# Substitutions in a minibinder against MltG

The target is the bacterial endolytic transglycosylase MltG.

Target sequence: MVKKLPVDQQKDLSLHQIVTLASIIEKETGAAYERPFIAGVFLNRLQKKMRLQSDPTVIYGIEGFNGNITKNDLRRPTPYNTYVISGLPPGPICSPGKEALEAVLFPAETRALYFVSRNDGTHTFSNSLKEHNRAVRKYQKRVKRENKK

Starting binder sequence: MSENTRGAEMILEVLDSIMFRLRAGLIPEVKTEREKERKLARLERQKRMWQRKLPEYREQDELEALANQ

Predicted structure:
């Protein structure tokens, strides 16, 4: 039986882990007030042994990144690619700011495991894949239709 | 100065900032006194841990600087 609260009872992270996770949060886009929720999602994923699946960690490994992550990029087995590796990358992907560090040290209390862009600078957070897929269909399909070339 | 020392210093600054705002009632997401007290206790434990580690990191920096002379 697990008696821990999502945030208050998580195991203490090492300095290296805090800085590495904060560097990922620093590179995730979104409104400043969302950083604690994004941190909460990543901490929940780590606790459940889910891959972080963070796009900035894929980009970090791409020489000459052109602004688009391809399906091949997502599968590339770099040491930093959190679509491939379990847990945190081997080190930071940037020098995190104080706000990203704060989000790791004082995350939002949430059970969310997923987030997807609303395309207005904010995200929808979801506890299950089913809810996440519904949000993806709602917010990402509309963007594709509107961006026809 | 090493990444360990810089990191620990920044963590302590961040912890102090969070605890100040929490004590002052400036974090509206924390709604009850019980939740506030629990979160402060956790932050205080973290602060004590980093306060112990920081001098160790600073000494290591000094030793590495001497070794590189």
């Amino acid at each position: 039986m697990v008696k821990k609260l999502p945030v208050d009872q998580q195991k203490d992270l090492s300095l290296h882990q805090i800085v590495t996770l904060a560097s990922i949060i620093e590179k995730e886009t979104g409104a400043a007030y969302e950083r604690p929720f994004i941190a909460g999602v990543f901490l929940n994923r780590l606790q459940k042994k889910m891959r972080l699946q963070s796009d900035p960690t894929v980009i970090y490994g791409i020489e000459g990144f052109n602004g688009n992550i391809t399906k091949n990029d997502l599968r590339r087995p770099t040491p930093y690619n959190t679509y491939v590796i379990s847990g945190l990358p081997p080190g930071p992907i940037c020098s995190p700011g104080k706000e990203a560090l704060e989000a790791v040290l004082f995350p939002a209390e949430t059970r969310a495991l997923y987030f997807v862009s609303r395309n207005d600078g904010t995200h929808t957070f979801s506890n299950s894949l089913k809810e996440h897929n519904r949000a993806v269909r709602k917010y990402q399909k509309r963007v594709k239709r509107e961006n026809k070339k | 100065m090493s990444e360990n020392t810089r990191g620990a210093e920044m963590i302590l600054e961040v912890l102090d900032s969070i605890m100040f705002r929490l004590r002052a009632g400036l974090i509206p997401e924390v709604k009850t006194e019980r939740e506030k007290e629990r979160k402060l206790a956790r932050l205080e434990r973290q602060k004590r841990m980093w306060q112990r580690k920081l001098p160790e990191y600073r000494e290591q920096d000094e030793l590495e600087a001497l070794a590189n002379q």

All structures and binding changes here are a model's predictions for each variant, not measurements.

## 1. Ile18→Thr and Tyr57→Phe

With Ile18→Thr in the binder's first helix and Tyr57→Phe in its second, computed binding went down. Ile18 had rested against target Glu102 and Phe106; the smaller, polar threonine still met Phe106 and formed a hydrogen bond to Glu102. Tyr57 had leaned on target Leu15, which the phenylalanine only grazed. The new hydrogen bond may not have repaid the lost packing, though neither substitution can be blamed alone. The starting design remained the parent.

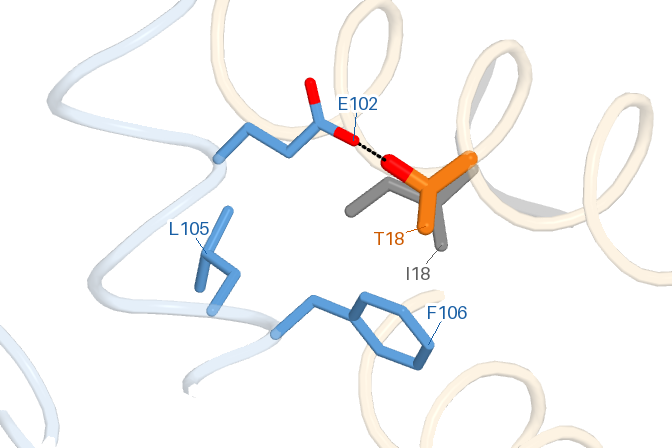
Ile18→Thr, with the old side chain in gray, the new one in orange, and target Glu102, Leu105 and Phe106 in blue. Only one of the repeated predictions is pictured each time, with dashes for its possible hydrogen bonds; the text counts only contacts that most of the models share.

## 2. Arg21→Tyr

The first-helix substitution Arg21→Tyr sent computed binding sharply down. Arg21 had formed a salt bridge with target Glu102, which a neutral tyrosine cannot replace. Losing that charge pair is a plausible cause, but the mutant could not be placed reliably on the target, so its contacts are unknown.

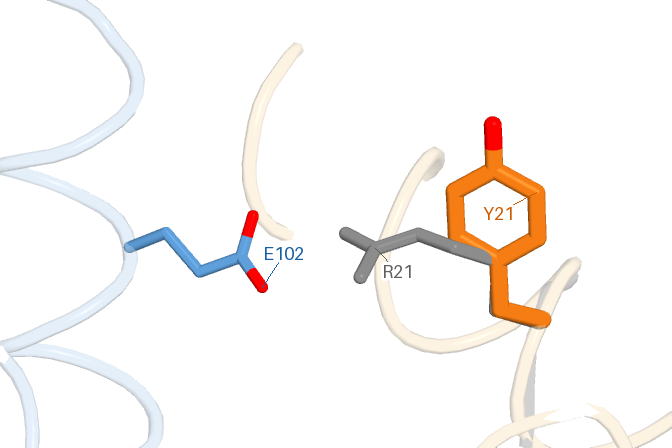
Arg21→Tyr near target Glu102, with the mutant overlaid on the parent's pose.

## 3. Met10→Glu and Arg38→His

Met10→Glu in the first helix and Arg38→His in the second left computed binding about level. Glutamate lay against target Lys98 and Leu101 as methionine had, suggesting that this spot did not require a fully hydrophobic side chain. Arg38 had only brushed target Asp8, and histidine found no lasting partner. Binder Tyr57 also slipped off target Leu15. Neither substitution was kept.

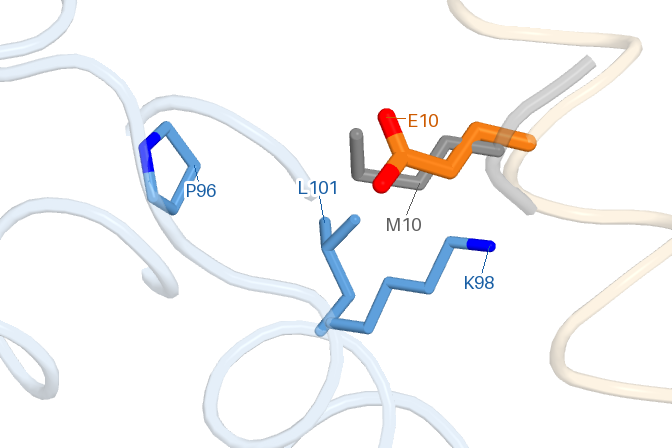
Met10→Glu beside target Pro96, Lys98 and Leu101.

## 4. Ile18→Trp and Trp50→Met

When Ile18→Trp was paired with second-helix Trp50→Met, computed binding went far down. The new tryptophan kept isoleucine's contacts with target Glu102 and Phe106, hydrogen-bonded to Glu102 and reached target Leu5. Met50 lay on target Leu15, as Trp50 had.

However, the binder shifted. Its Ile11 gained target Leu101, but its Asn4, Leu15 and Ile27 came away from target Leu15, Leu105 and Phe106, respectively. The bulky ring at position 18 may have forced the move, although this pair could not establish that. The parent was retained.

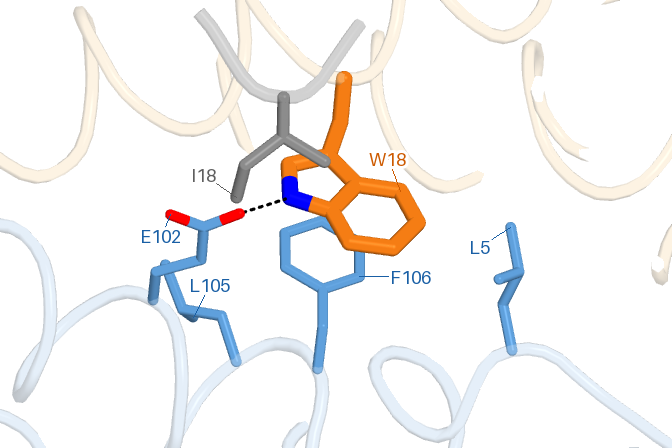
Ile18→Trp among target Leu5, Glu102, Leu105 and Phe106.

## 5. Gln46→Phe

Gln46→Phe, in the second helix, brought computed binding down steeply. Glutamine had made only glancing contact with target Asp12 and Leu105, whereas phenylalanine pressed against target Gln10, Lys11 and Leu105. Meanwhile, binder Arg42 lost its hydrogen bond to the backbone of target Leu105, and binder Tyr57 left target Leu15. A large nonpolar ring may have suited this polar stretch of target loop poorly, despite touching more of it.

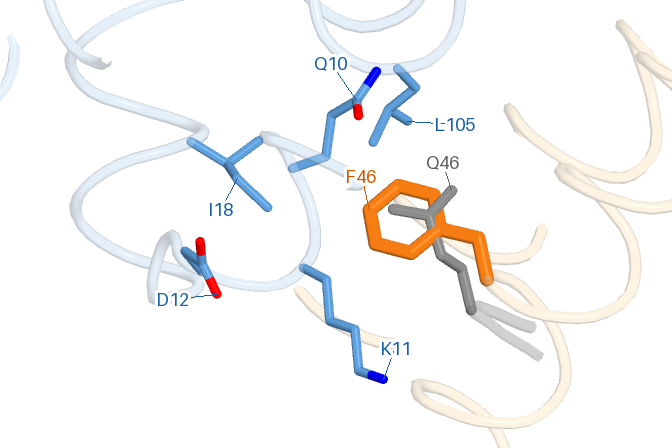
Gln46→Phe with target Gln10, Lys11, Asp12, Ile18 and Leu105.

## 6. Ile27→Ser

After Ile27→Ser, in the loop between the binder's helices, computed binding went down. Isoleucine had covered part of target Phe106, while the small, polar serine made no stable contact. Binder Met10 and Glu13 also lost their packing and salt bridge, respectively, with target Lys98. Hydrophobic cover from the loop may therefore have helped to seat the first helix as well.

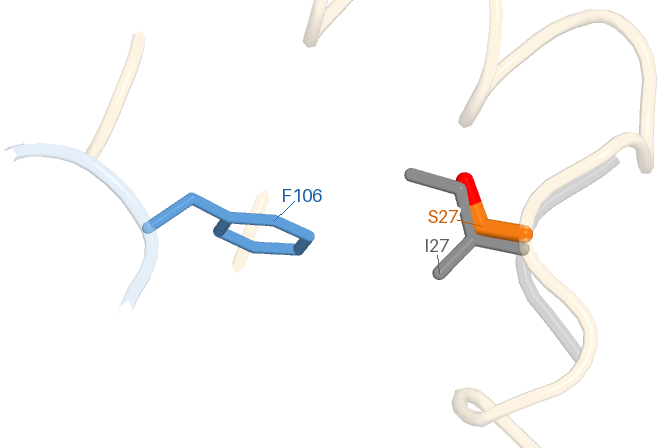
Ile27→Ser next to target Phe106.

## 7. Ile18→Phe

Ile18→Phe, made alone, drove computed binding far down. The ring retained contact with target Phe106 but lost isoleucine's contact with target Glu102, and the binder moved. Its Leu15 slid from target Leu105 to Phe106, its Ile27 left Phe106, and its Glu35 drew away from the like charge of target Glu109. Both mutants with an aromatic residue at position 18 had now changed pose, suggesting that isoleucine's shape mattered as well as its hydrophobicity.

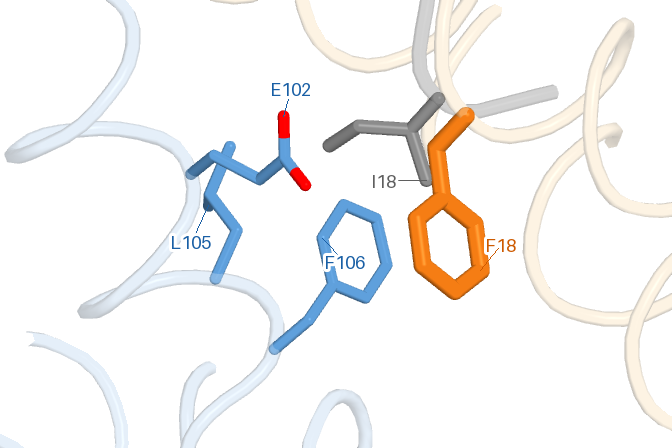
Ile18→Phe beside target Glu102, Leu105 and Phe106.

## 8. Val14→Met

With Val14→Met in the first helix, computed binding was essentially unchanged. Like valine, methionine nestled among target Lys98, Leu101, Glu102 and Leu105, perhaps because its longer chain could bend to fit. Binder Lys39 gained contact with target Glu109, while binder Asn4 lost target Leu15, and binder Met10 and Glu13 lost target Lys98. The starting design was still the parent.

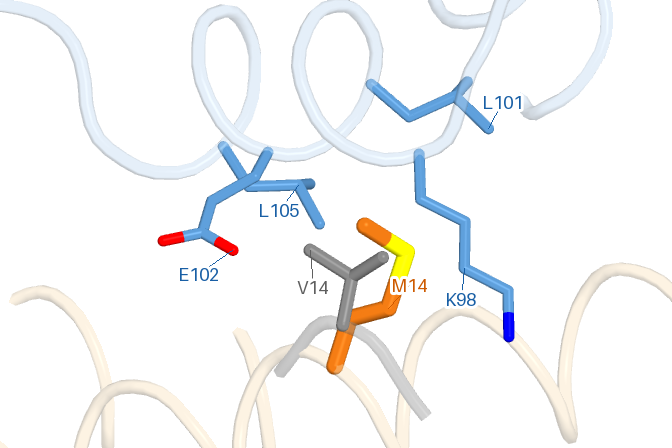
Val14→Met among target Lys98, Leu101, Glu102 and Leu105.

## 9. Met49→Arg

Met49→Arg, in the second helix, sent computed binding up. Methionine had made no consistent contact, whereas arginine hydrogen-bonded to the backbone of target Leu13. Loops often leave backbone carbonyls exposed, and arginine's long reach and hydrogen-bond donors probably let it use one. This mutant became the parent.

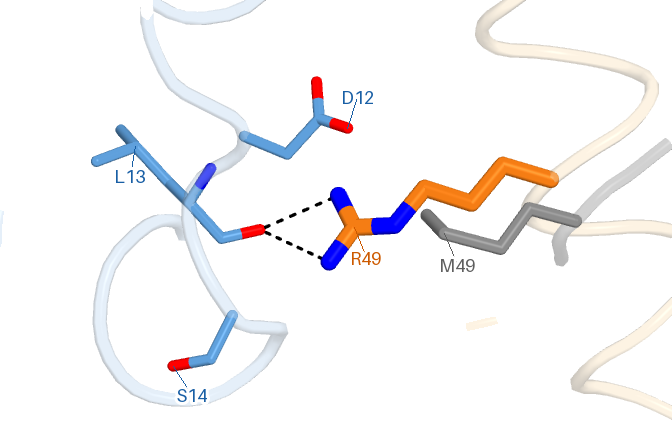
Met49→Arg alongside target Asp12, Leu13 and Ser14.

## 10. Leu15→Ala

Following Leu15→Ala in the binder's first helix, computed binding went down sharply. Leucine had sat against target Leu105, which alanine's methyl group could scarcely reach. Binder Leu22 gained contact with target Phe106 as binder Leu43 lost it, and binder Asn4 left target Leu15. The leucine pair was probably part of the interface's hydrophobic core, where shortening a side chain can leave a gap.

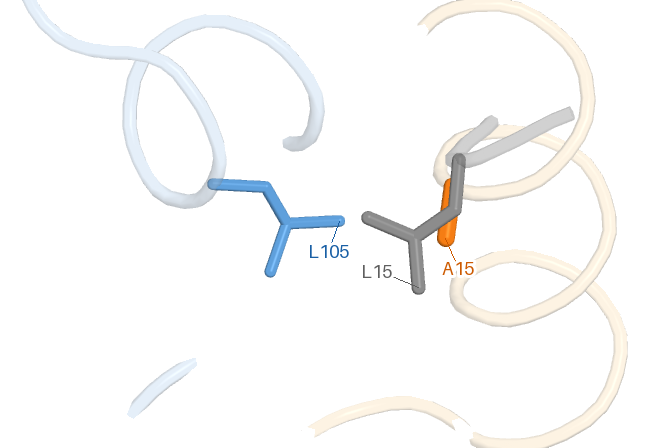
Binder Leu15→Ala opposite target Leu105.

## 11. Trp50→Met

Trp50→Met, this time alone, left computed binding about where it was. In this parent, tryptophan touched target Leu15 and Ile18. Methionine kept only the former, and binder Ile11 lost target Leu105. A smaller hydrophobic residue apparently sufficed, which points to Ile18→Trp as the likelier problem in mutant 4, although the parents differed. The substitution was not carried forward.

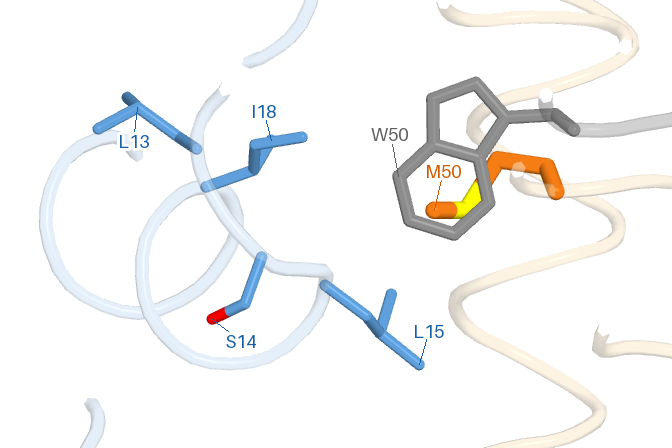
Trp50→Met near target Leu13, Ser14, Leu15 and Ile18.

## 12. Val14→Glu and Arg38→Val

Together, Val14→Glu and Arg38→Val took computed binding far down. Glu14 still touched target Lys98 and Leu101, but gave up valine's packing against target Glu102 and Leu105 and put a negative charge near Glu102. In this parent, Arg38 formed a salt bridge with target Glu109, whereas Val38 had no stable partner. Repulsion, poorer packing and the lost bridge could all have contributed.

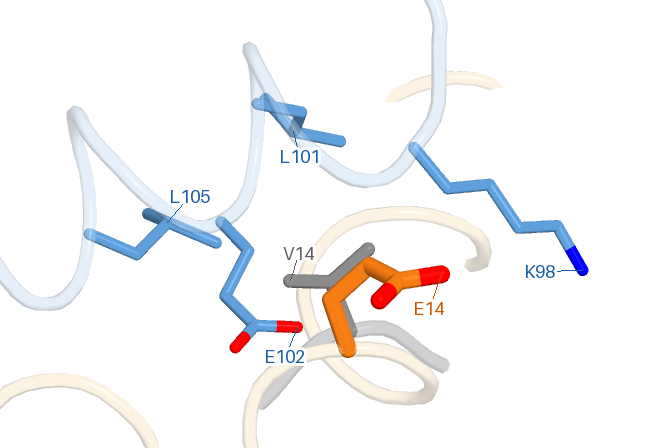
Val14→Glu among target Lys98, Leu101, Glu102 and Leu105.

## 13. Glu3→Asn and Ile11→Phe

With the first-helix pair Glu3→Asn and Ile11→Phe, computed binding held roughly steady. Asparagine lost Glu3's faint contact with target Leu15. Ile11 had touched target Ile18 and Leu105, and phenylalanine extended this to target Leu15, Val19 and Leu101. Binder Gln46 gained hydrogen bonds to target Gln10 and the Leu105 backbone, while binder Asn4 left target Leu15. The contacts do not explain why this fuller interface brought no gain, and the parent stayed.

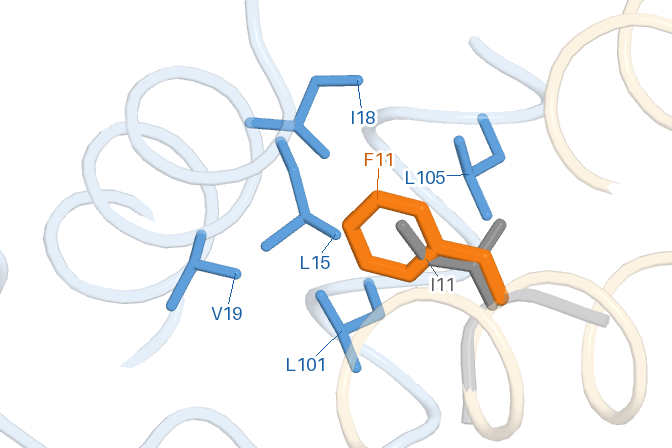
Ile11→Phe with target Leu15, Ile18, Val19, Leu101 and Leu105.

## 14. Arg38→Leu and Arg49→Asn

The second-helix substitutions Arg38→Leu and Arg49→Asn moved computed binding down. Leu38 lost the salt bridge to target Glu109 and found nothing in its place. The shorter Asn49 hydrogen-bonded to target Asp12 instead of the backbone of target Leu13. Mutant 9 suggests that removing Arg49 was costly, but Arg38 may have mattered too.

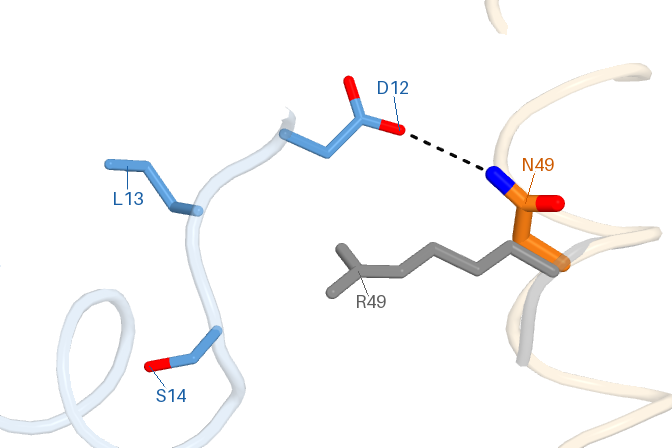
Arg49→Asn alongside target Asp12, Leu13 and Ser14.

## 15. Glu3→Ala and Arg34→Lys

Glu3→Ala in the first helix and Arg34→Lys in the second made little difference to computed binding. Position 3 skimmed target Leu15 both before and after, and neither side chain at position 34 engaged the target steadily. Both positions seemed peripheral, and neither substitution was adopted.

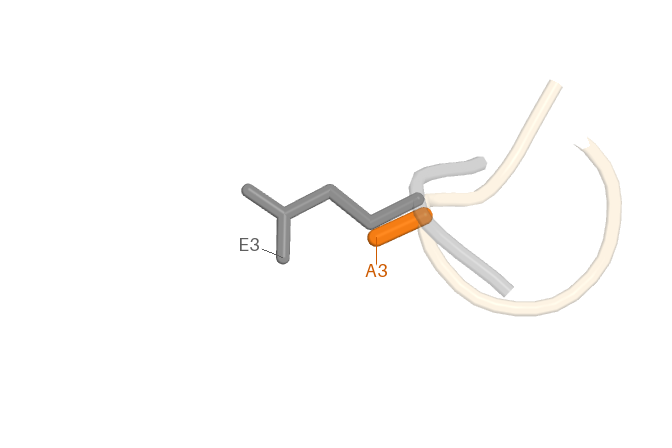
Glu3→Ala, with no target residue near enough to be drawn.

## 16. Arg42→Phe and Trp50→Phe

With Arg42→Phe and Trp50→Phe, both in the second helix, computed binding went up. In this parent, Arg42 only grazed target Gln9 and Phe106, whereas Phe42 settled against target Gln10. Phe50 preserved tryptophan's contacts with target Leu15 and Ile18. Binder Leu22 and Lys39 gained packing against target Phe106 and Glu109, respectively, while binder Ile11 lost target Leu105. Firmer packing at position 42 is a possible explanation, but neither substitution was tested alone. Both were kept.

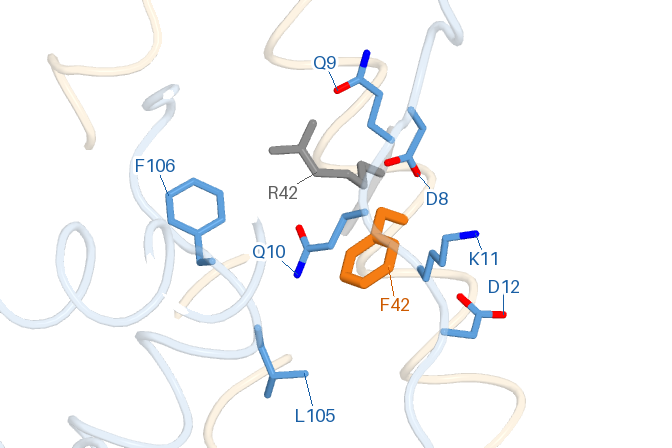
Arg42→Phe with target Asp8, Gln9, Gln10, Lys11, Asp12, Leu105 and Phe106.

## The resulting design

The best design was mutant 16, carrying Arg42→Phe, Met49→Arg and Trp50→Phe. Its computed binding was up on the start, and its interface was predicted with confidence.

Final binder sequence: MSENTRGAEMILEVLDSIMFRLRAGLIPEVKTEREKERKLAFLERQKRRFQRKLPEYREQDELEALANQ

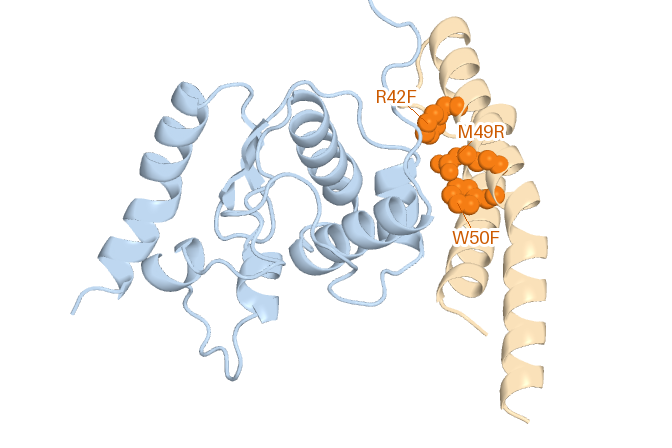
The whole final complex, with the target in pale blue, the binder in pale orange and the side chains that differ from the start as orange spheres.

## What this target wants from a binder

The predictions favor a closely fitted hydrophobic face over target Leu101, Leu105 and Phe106. On the binder, that means valine or methionine at position 14, leucine at 15, and isoleucine at 18 and 27. Complementary charges border this face, notably binder Arg21 opposite target Glu102.

Along the binder's second helix, they favor an arginine at 49 that reaches the backbone of target Leu13. They also favor phenylalanines at 42 and 50 as a pair, the first against target Gln10 and the second against target Leu15 and Ile18.

They argue against aromatic rings at binder positions 18, 21 and 46, and against small side chains at 15 and 27. Less certainly, because it came with another substitution, they disfavor a negative charge at 14, beside target Glu102. Extra contacts alone did not ensure better predicted binding, so a new side chain is best judged by what the rest of the interface keeps as well as by what it touches.